Client: Which surface of the target does this binder cover?

Consultant: A largely helical face of a DUF1415 domain-containing protein from a Deltaproteobacteria bacterium, with hydrophobic patches among charged side chains.

Client: These are the sequences, beginning with the target: MVTTAELEALARNDRYLHEFVEAFRLCPYAKSCRESGKLHRRVLRSRDEALPAIREIEALPEQDVEVALLILPSEPASGEPSARDFAAFCAGLRERMFAAHGGDAPFYCVAFHPDLPRDLLDANRAVHFIRRSPDPSLQLVRASVLRAVRGESGGGSRYVDTSKLSLEEAMALASPLSLAERIAQTNFATLQREGAGRLEALLSSFRRR

The starting 70-residue minibinder is: MELTAFQKVERLSQAAYDIYGEALLEGKSPADTARDFRRYVEERDLGAEYFAGMSDEQVAEFMRIRYAAQ

A model of the two together, with the target as the first chain:
Amino acid sequence: MVTTAELEALARNDRYLHEFVEAFRLCPYAKSCRESGKLHRRVLRSRDEALPAIREIEALPEQDVEVALLILPSEPASGEPSARDFAAFCAGLRERMFAAHGGDAPFYCVAFHPDLPRDLLDANRAVHFIRRSPDPSLQLVRASVLRAVRGESGGGSRYVDTSKLSLEEAMALASPLSLAERIAQTNFATLQREGAGRLEALLSSFRRR
Amino acid sequence: MELTAFQKVERLSQAAYDIYGEALLEGKSPADTARDFRRYVEERDLGAEYFAGMSDEQVAEFMRIRYAAQ
Repeated sequence: MVTTAELEALARNDRYLHEFVEAFRLCPYAKSCRESGKLHRRVLRSRDEALPAIREIEALPEQDVEVALLILPSEPASGEPSARDFAAFCAGLRERMFAAHGGDAPFYCVAFHPDLPRDLLDANRAVHFIRRSPDPSLQLVRASVLRAVRGESGGGSRYVDTSKLSLEEAMALASPLSLAERIAQTNFATLQREGAGRLEALLSSFRRR
Repeated sequence: MELTAFQKVERLSQAAYDIYGEALLEGKSPADTARDFRRYVEERDLGAEYFAGMSDEQVAEFMRIRYAAQ
């Protein structure tokens, strides 16, 4: 049964995704992923629910779920985790996922938090600013999806036997795409053009009261 | 079981994201950020020799690119 608190967290996330991320085109694929039904969201009551949720999501067909969001607004005993505590929690989850999968990474994980740094001094700071979701959230992107986007798999690259690459060859294959760098610079320019004050007021309007 | 080079690189990419992001949160210097990353790499046998010839600024830039690309 979906609780009132869960519905409210999803509603805050809806506003963040529609009125900020999509409205300013900060993730070119966000709208299509959501509209095609490949974005899944879970509201967690505690950090202990994260690994079970990840296991359930991993078991879903890859064509049905490309991106998942685990939203952790508050815990009964401790409230909202701080940005520092949440980052440490997410790093620990990544280590546990690596351990459980023999060194494979089934998902790429990105931590979002309302209290990430607010300044827009450079493109690196803009990444934090963009990830100021209304509630602490962990974004999971299937590694297979990222590999397909980067050309590491799909058409020709999906048939490369990566088990025999040297470290230098693997580094070259996994190098960030120029498209990703263009998106990051475009996002920075967008945030500078719109202005930190306006965007701060908007992000603050999504937060729980 | 020993990780393939590709598995190491994928793990390095996520570690770069975590460590660089934390450094921005805490206001760490490039030198402190690079030290934290090198320690992570060495402790987990993820290819320390690849980074040994890099300056701290080069290591930080390696991480920055992966941070921005996530």

Consultant: Every structure here is modelled, and computation alone decides whether a mutation strengthens, weakens or maintains binding. Each candidate is built on the current lead and compared with it.

Client: What is your verdict on the binder mutation Tyr67Phe: tighter, looser or the same?

Consultant: Predicted tighter, so it becomes the current lead. In the binder's tail, the ring still rests against the target's Val127 and His128 but gives up its hydrogen bond to His128. The contacts don't explain the gain.

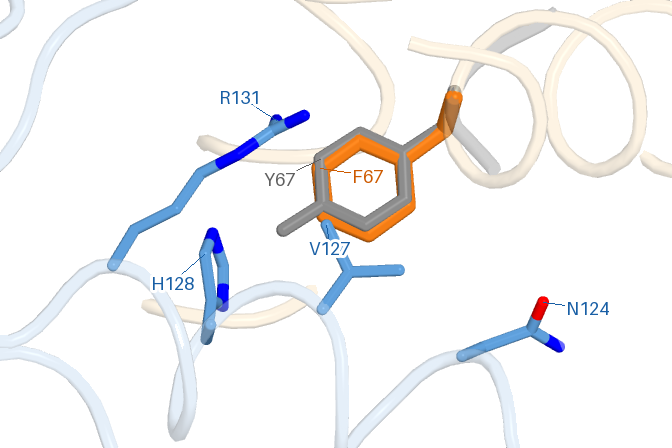
Tyr67Phe near the target's Val127 and His128, with the old side chain gray, the new one orange and target residues blue. Throughout, dashed lines are the polar contacts of just the one model drawn; some don't hold up in repeat predictions, and the text doesn't count them.

Client: Does Asp18Glu make the binder stickier?

Consultant: No, less sticky in the model. This first-helix position keeps its salt bridge to the target's Arg94 and adds contact with Ala91. However, the longer side chain brings its negative charge near the target's Glu95, which may cause repulsion.

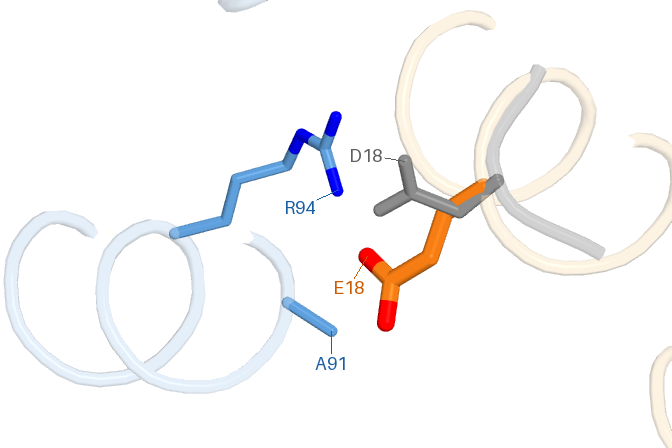
Asp18Glu with the target's Ala91 and Arg94.

Client: Should I prioritize the candidate with Arg64Tyr and Arg66Trp?

Consultant: No, predicted binding falls. In the fourth helix, tryptophan extends the contact with the target's Pro176 to Ala174 and Ser175, while tyrosine loses arginine's hydrogen bond to the target's Asn124. Two positive charges also disappear, and neither mutation can be blamed alone.

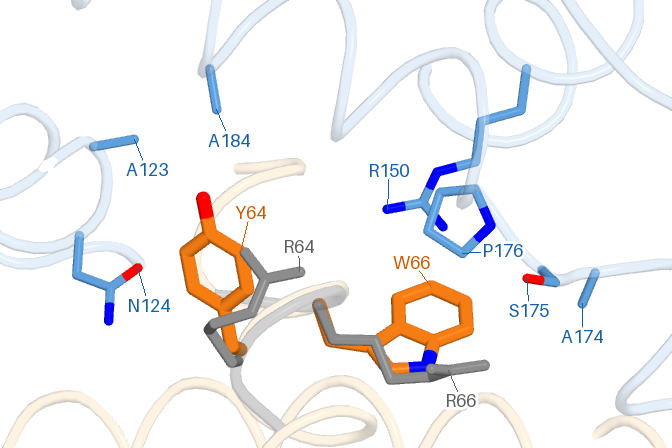
Arg64Tyr and Arg66Trp near the target's Asn124, Ala174, Ser175 and Pro176.

Client: Tighter, looser or the same with Arg11Val?

Consultant: Looser, by prediction. Arg11, in the first helix, forms a salt bridge with the target's Glu95 and lies against Phe98. Short, uncharged valine cannot form that bridge, but its placement is too uncertain to describe new contacts.

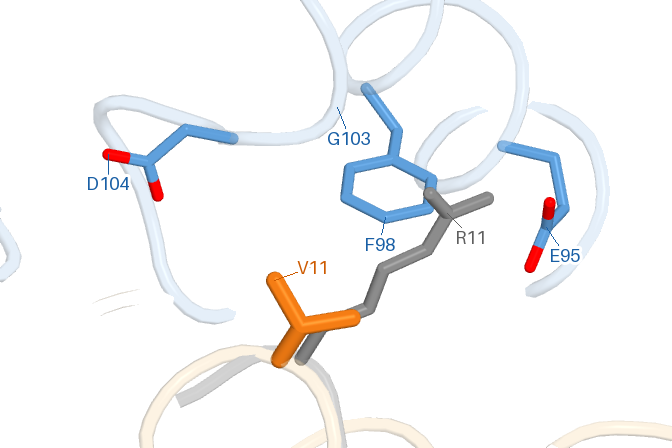
Arg11Val with the target's Glu95, Phe98, Gly103 and Asp104.

Client: Is the binder stickier with Arg64His?

Consultant: No, it is expected to be less sticky. Like tyrosine, histidine touches the target's Asn124 without hydrogen bonding to it. This mutation stands alone, suggesting that arginine's reach or charge matters here.

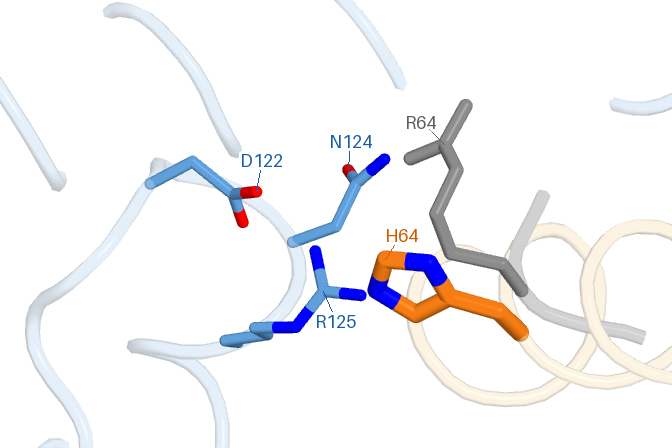
Arg64His with the target's Asp122, Asn124 and Arg125.

Client: Does Tyr17Glu with Phe67Tyr deserve priority?

Consultant: Yes, predicted binding rises sharply, and this becomes the current lead. In the first helix, Tyr17 touches the target's Val110 and hydrogen bonds to Arg131. Glutamate instead forms a salt bridge with Arg131 and a hydrogen bond with the target's Tyr108. The restored Tyr67 regains its bond to His128. Elsewhere, the binder's Arg11 switches from Glu95 to the backbone of the target's Gly103. The new charge pairing is a plausible contributor, but the two mutations share the result.

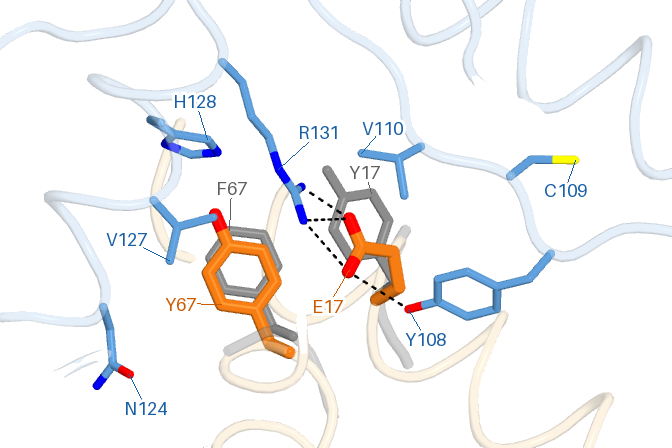
Tyr17Glu and Phe67Tyr near the target's Tyr108, Val127, His128 and Arg131.

Client: And your verdict on Arg11Asn?

Consultant: Modelled as looser. Asparagine keeps both the contact with the target's Phe98 and the hydrogen bond to Gly103, so those alone seem insufficient. Like valine, it removes a positive charge near the target's acidic Glu95 and Asp104.

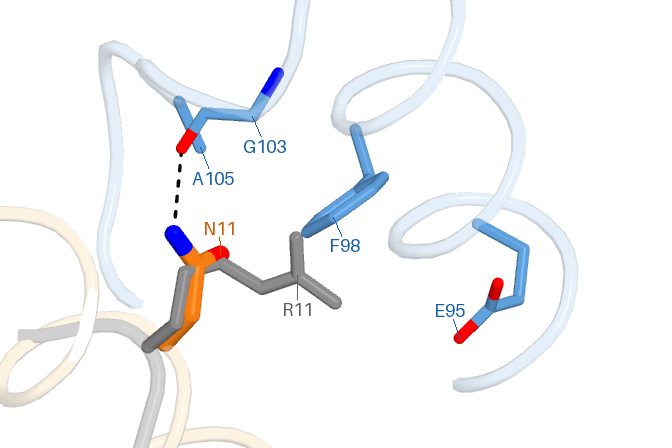
Arg11Asn with the target's Glu95, Phe98, Gly103 and Ala105.

Client: Do Phe6Tyr and Gln14Pro together add stickiness?

Consultant: No, the prediction is far less sticky. In the current lead's first helix, Phe6 sits against the target's Arg147, Thr162 and Ala170, while Gln14 hydrogen bonds to the backbone of the target's Cys109. The candidate cannot be placed reliably. Proline may disrupt the helix and the added hydroxyl may fit poorly, but their effects aren't separated.

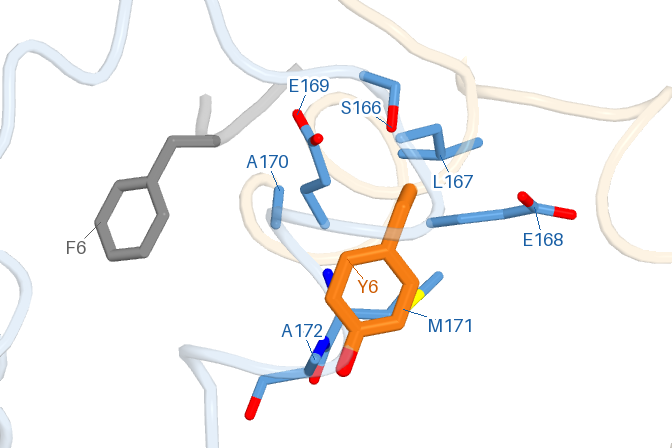
Phe6Tyr, with the variant laid onto the earlier design's pose, near the target's Leu167, Ala170 and Met171.

Client: Should I put Ile65Leu high on my list?

Consultant: There is no particular reason to; predicted binding is about unchanged, and Ile65 stays. This fourth-helix residue trades contact with the target's Leu177 for a slight brush with Glu181, so that hydrophobic contact seems dispensable.

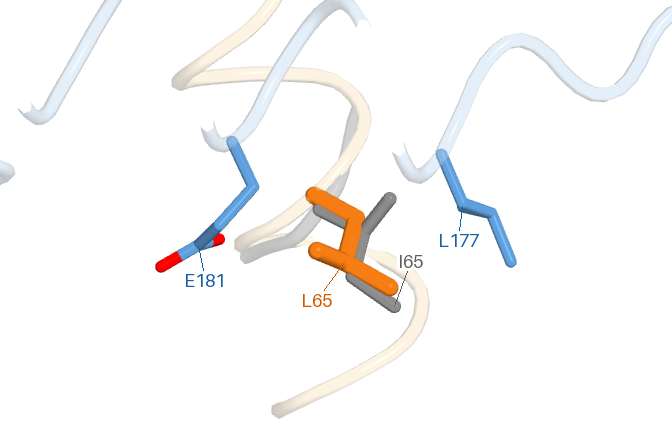
Ile65Leu with the target's Leu177 and Glu181.

Client: How does Ala68Gly come out: tighter, looser or the same?

Consultant: Computed to be tighter, making it the current lead. In the tail, alanine only grazes the target's Asn124, Ala180 and Ala184, and glycine only grazes Val127 and Arg131. The binder's Asp18 gains contact with the target's Arg94. Extra flexibility might help the tail settle, though the local contacts offer little explanation.

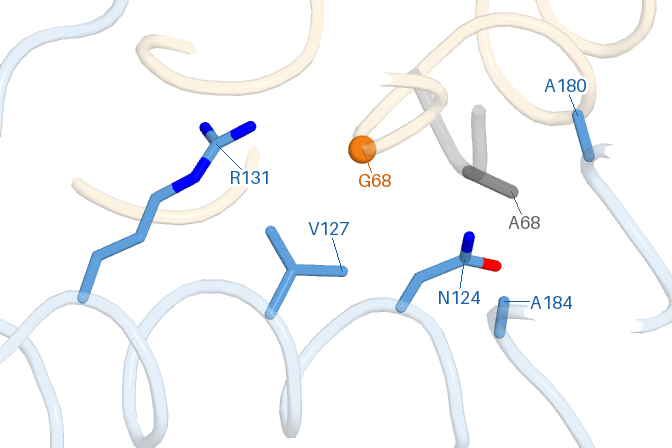
Ala68Gly with the target's Asn124, Val127, Arg131, Ala180 and Ala184.

Client: Would Arg11Met make it stickier?

Consultant: No, much less sticky in the prediction. Methionine stays against the target's Phe98 but loses Ala105 and the hydrogen bond to Gly103. The binder's Leu3 and Gln7 also let go of the target's Asp104. Valine, asparagine and methionine all lack arginine's charge, which may be what this site favors.

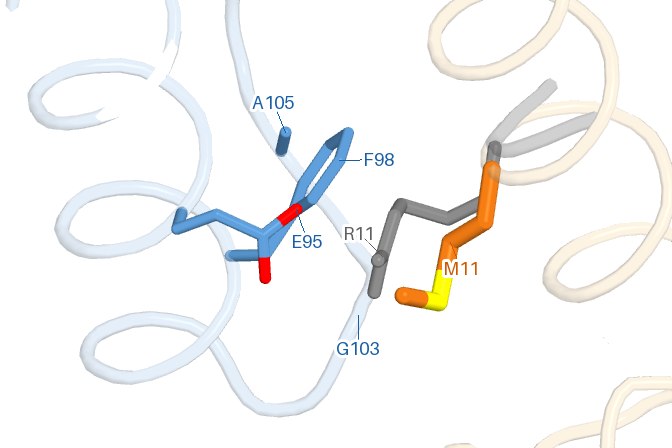
Arg11Met with the target's Glu95, Phe98, Gly103 and Ala105.

Client: Is Val9Lys with Leu24Ser one to prioritize?

Consultant: No, expected binding drops. Both sit in the first helix. Lysine keeps valine's contacts with the target's Ala170 and Met171 and forms a salt bridge with Glu152, but approaches the positive Arg150. Serine swaps leucine's broad contact with the target's Asn124, Arg125 and His128 for a hydrogen bond to His128. The new polar bonds apparently don't cover the costs, whichever mutation causes them.

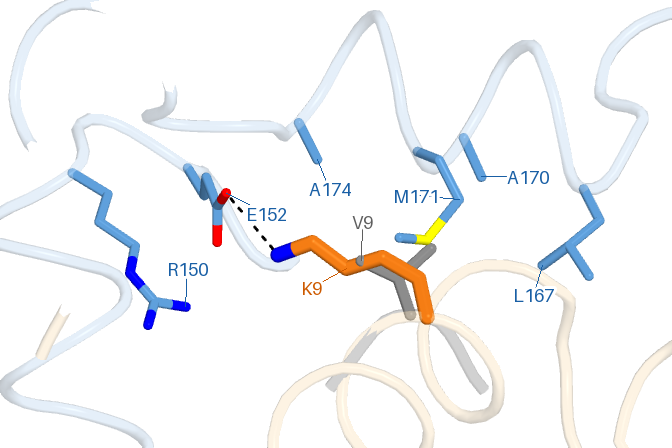
Val9Lys near the target's Arg150, Glu152, Ala170 and Met171.

Client: What is the call on Gln14Asn with Leu25Lys?

Consultant: Far looser, as modelled. Gln14 fits among the target's Arg94, Tyr108 and Cys109, while Leu25, further along the helix, covers the target's Pro117. A shorter amide might miss the Cys109 backbone, and a charge might suit proline poorly. Both are guesses, since the candidate has no dependable bound structure.

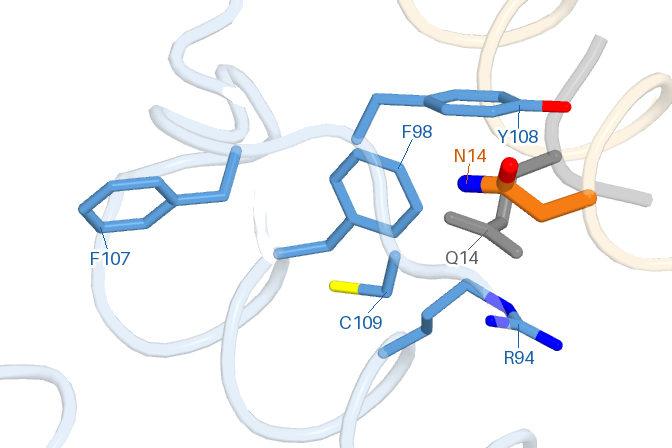
Gln14Asn near the target's Arg94, Tyr108 and Cys109.

Client: Does Gln70Tyr improve stickiness?

Consultant: No, it is predicted to be about equally sticky, so Gln70 stays. The binder's terminal residue keeps contact with the target's Tyr108 and adds Leu146. A chain end may be too mobile to profit from that.

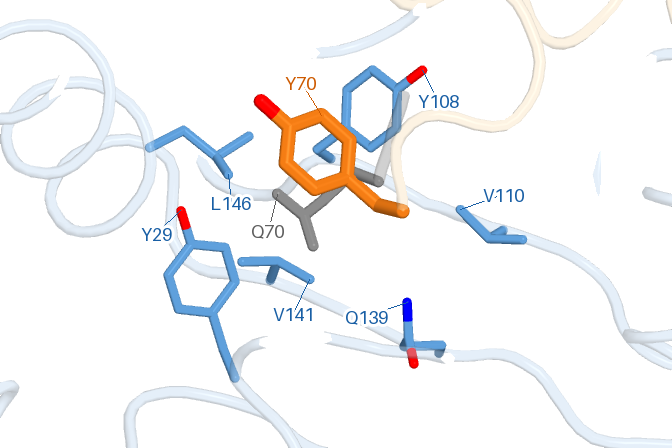
Gln70Tyr near the target's Tyr108 and Leu146.

Client: Should I favor Gly47Leu when choosing what to make?

Consultant: No, predicted binding falls steeply. Either residue only skims the target's Leu167, yet the binder's Arg11 loses its bond to Gly103 and its Gln14 loses some contact with Cys109. The loop before the third helix may need a backbone shape that glycine adopts more easily.

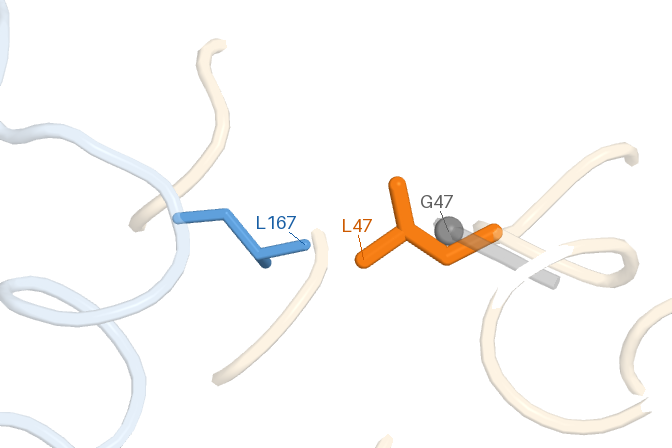
Gly47Leu with the target's Leu167.

Client: Tighter, looser or the same for Leu12Ile?

Consultant: About the same in the model, and Leu12 is kept. This first-helix position loses the target's Leu167 but holds Met171, suggesting some tolerance for hydrophobic shape.

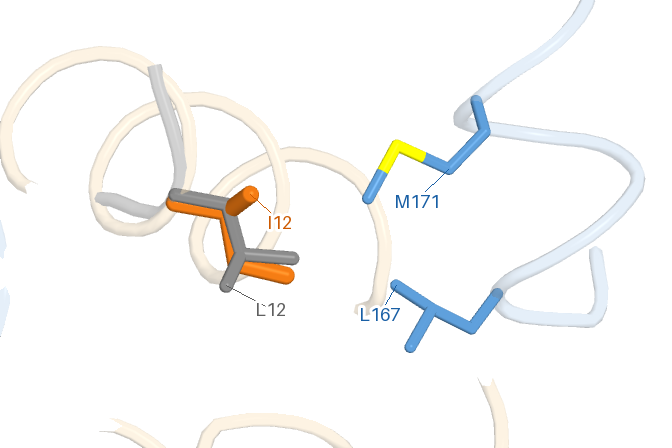
Leu12Ile with the target's Leu167 and Met171.

Client: Is the Tyr40Trp candidate any stickier?

Consultant: No, it is computed to be far less sticky. From the second helix, tyrosine lies against the target's Glu95 and hydrogen bonds to it. Bulkier tryptophan hardly reaches Glu95, so the hydroxyl's placement probably matters.

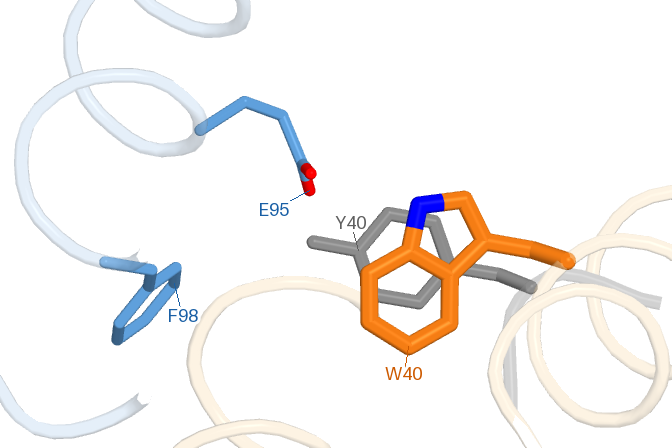
Tyr40Trp with the target's Glu95 and Phe98.

Client: Would you prioritize Glu26Ile?

Consultant: No, expected binding drops a long way. At the end of the first helix, glutamate forms a salt bridge with the target's Arg84. Isoleucine still touches that arginine but cannot balance its charge, a likely cause of the loss.

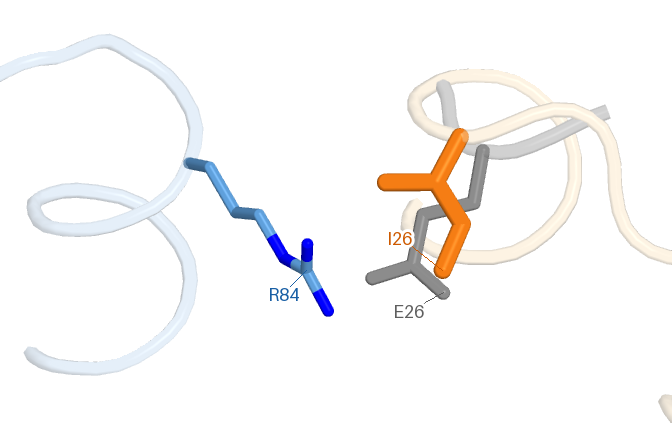
Glu26Ile with the target's Arg84.

Client: Which design is best overall?

Consultant: The one carrying Tyr17Glu and Ala68Gly, with Tyr67 restored. Its interface is confidently modelled, and it is predicted to bind far better than the start: MELTAFQKVERLSQAAEDIYGEALLEGKSPADTARDFRRYVEERDLGAEYFAGMSDEQVAEFMRIRYGAQ

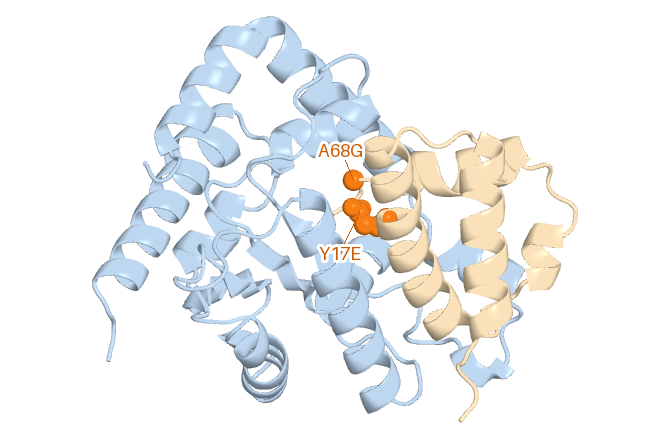
The final complex, with the target pale blue, the binder pale orange and side chains that differ from the start as orange spheres.

Client: So what does this target want from a binder?

Consultant: The predictions favor a first helix whose acids meet the target's arginines: Glu26 with Arg84, the short Asp18 with Arg94, and Glu17 with Arg131, though Glu17 never appears as a lone mutation. They also favor the binder's Arg11 beside the target's Phe98 and Gly103, Tyr40 bonding to Glu95, and Arg64 bonding to Asn124. Glycine suits binder positions 47 and 68, and the best design has an aromatic ring at 67.

The binder's hydrophobic Phe6, Val9 and Leu12 cover the target's patch around Ala170 and Met171, Leu24 and Leu25 cover His128 and Pro117, and Gln14 bonds to the Cys109 backbone. Apart from Leu12, these change only in pairs, so their individual importance is less certain. Binder positions 12, 65 and 70 tolerate the substitutions tried.

The predictions argue against removing the charges at binder positions 11, 26 and 64, lengthening the acid at 18, or adding bulk at 40 and 47.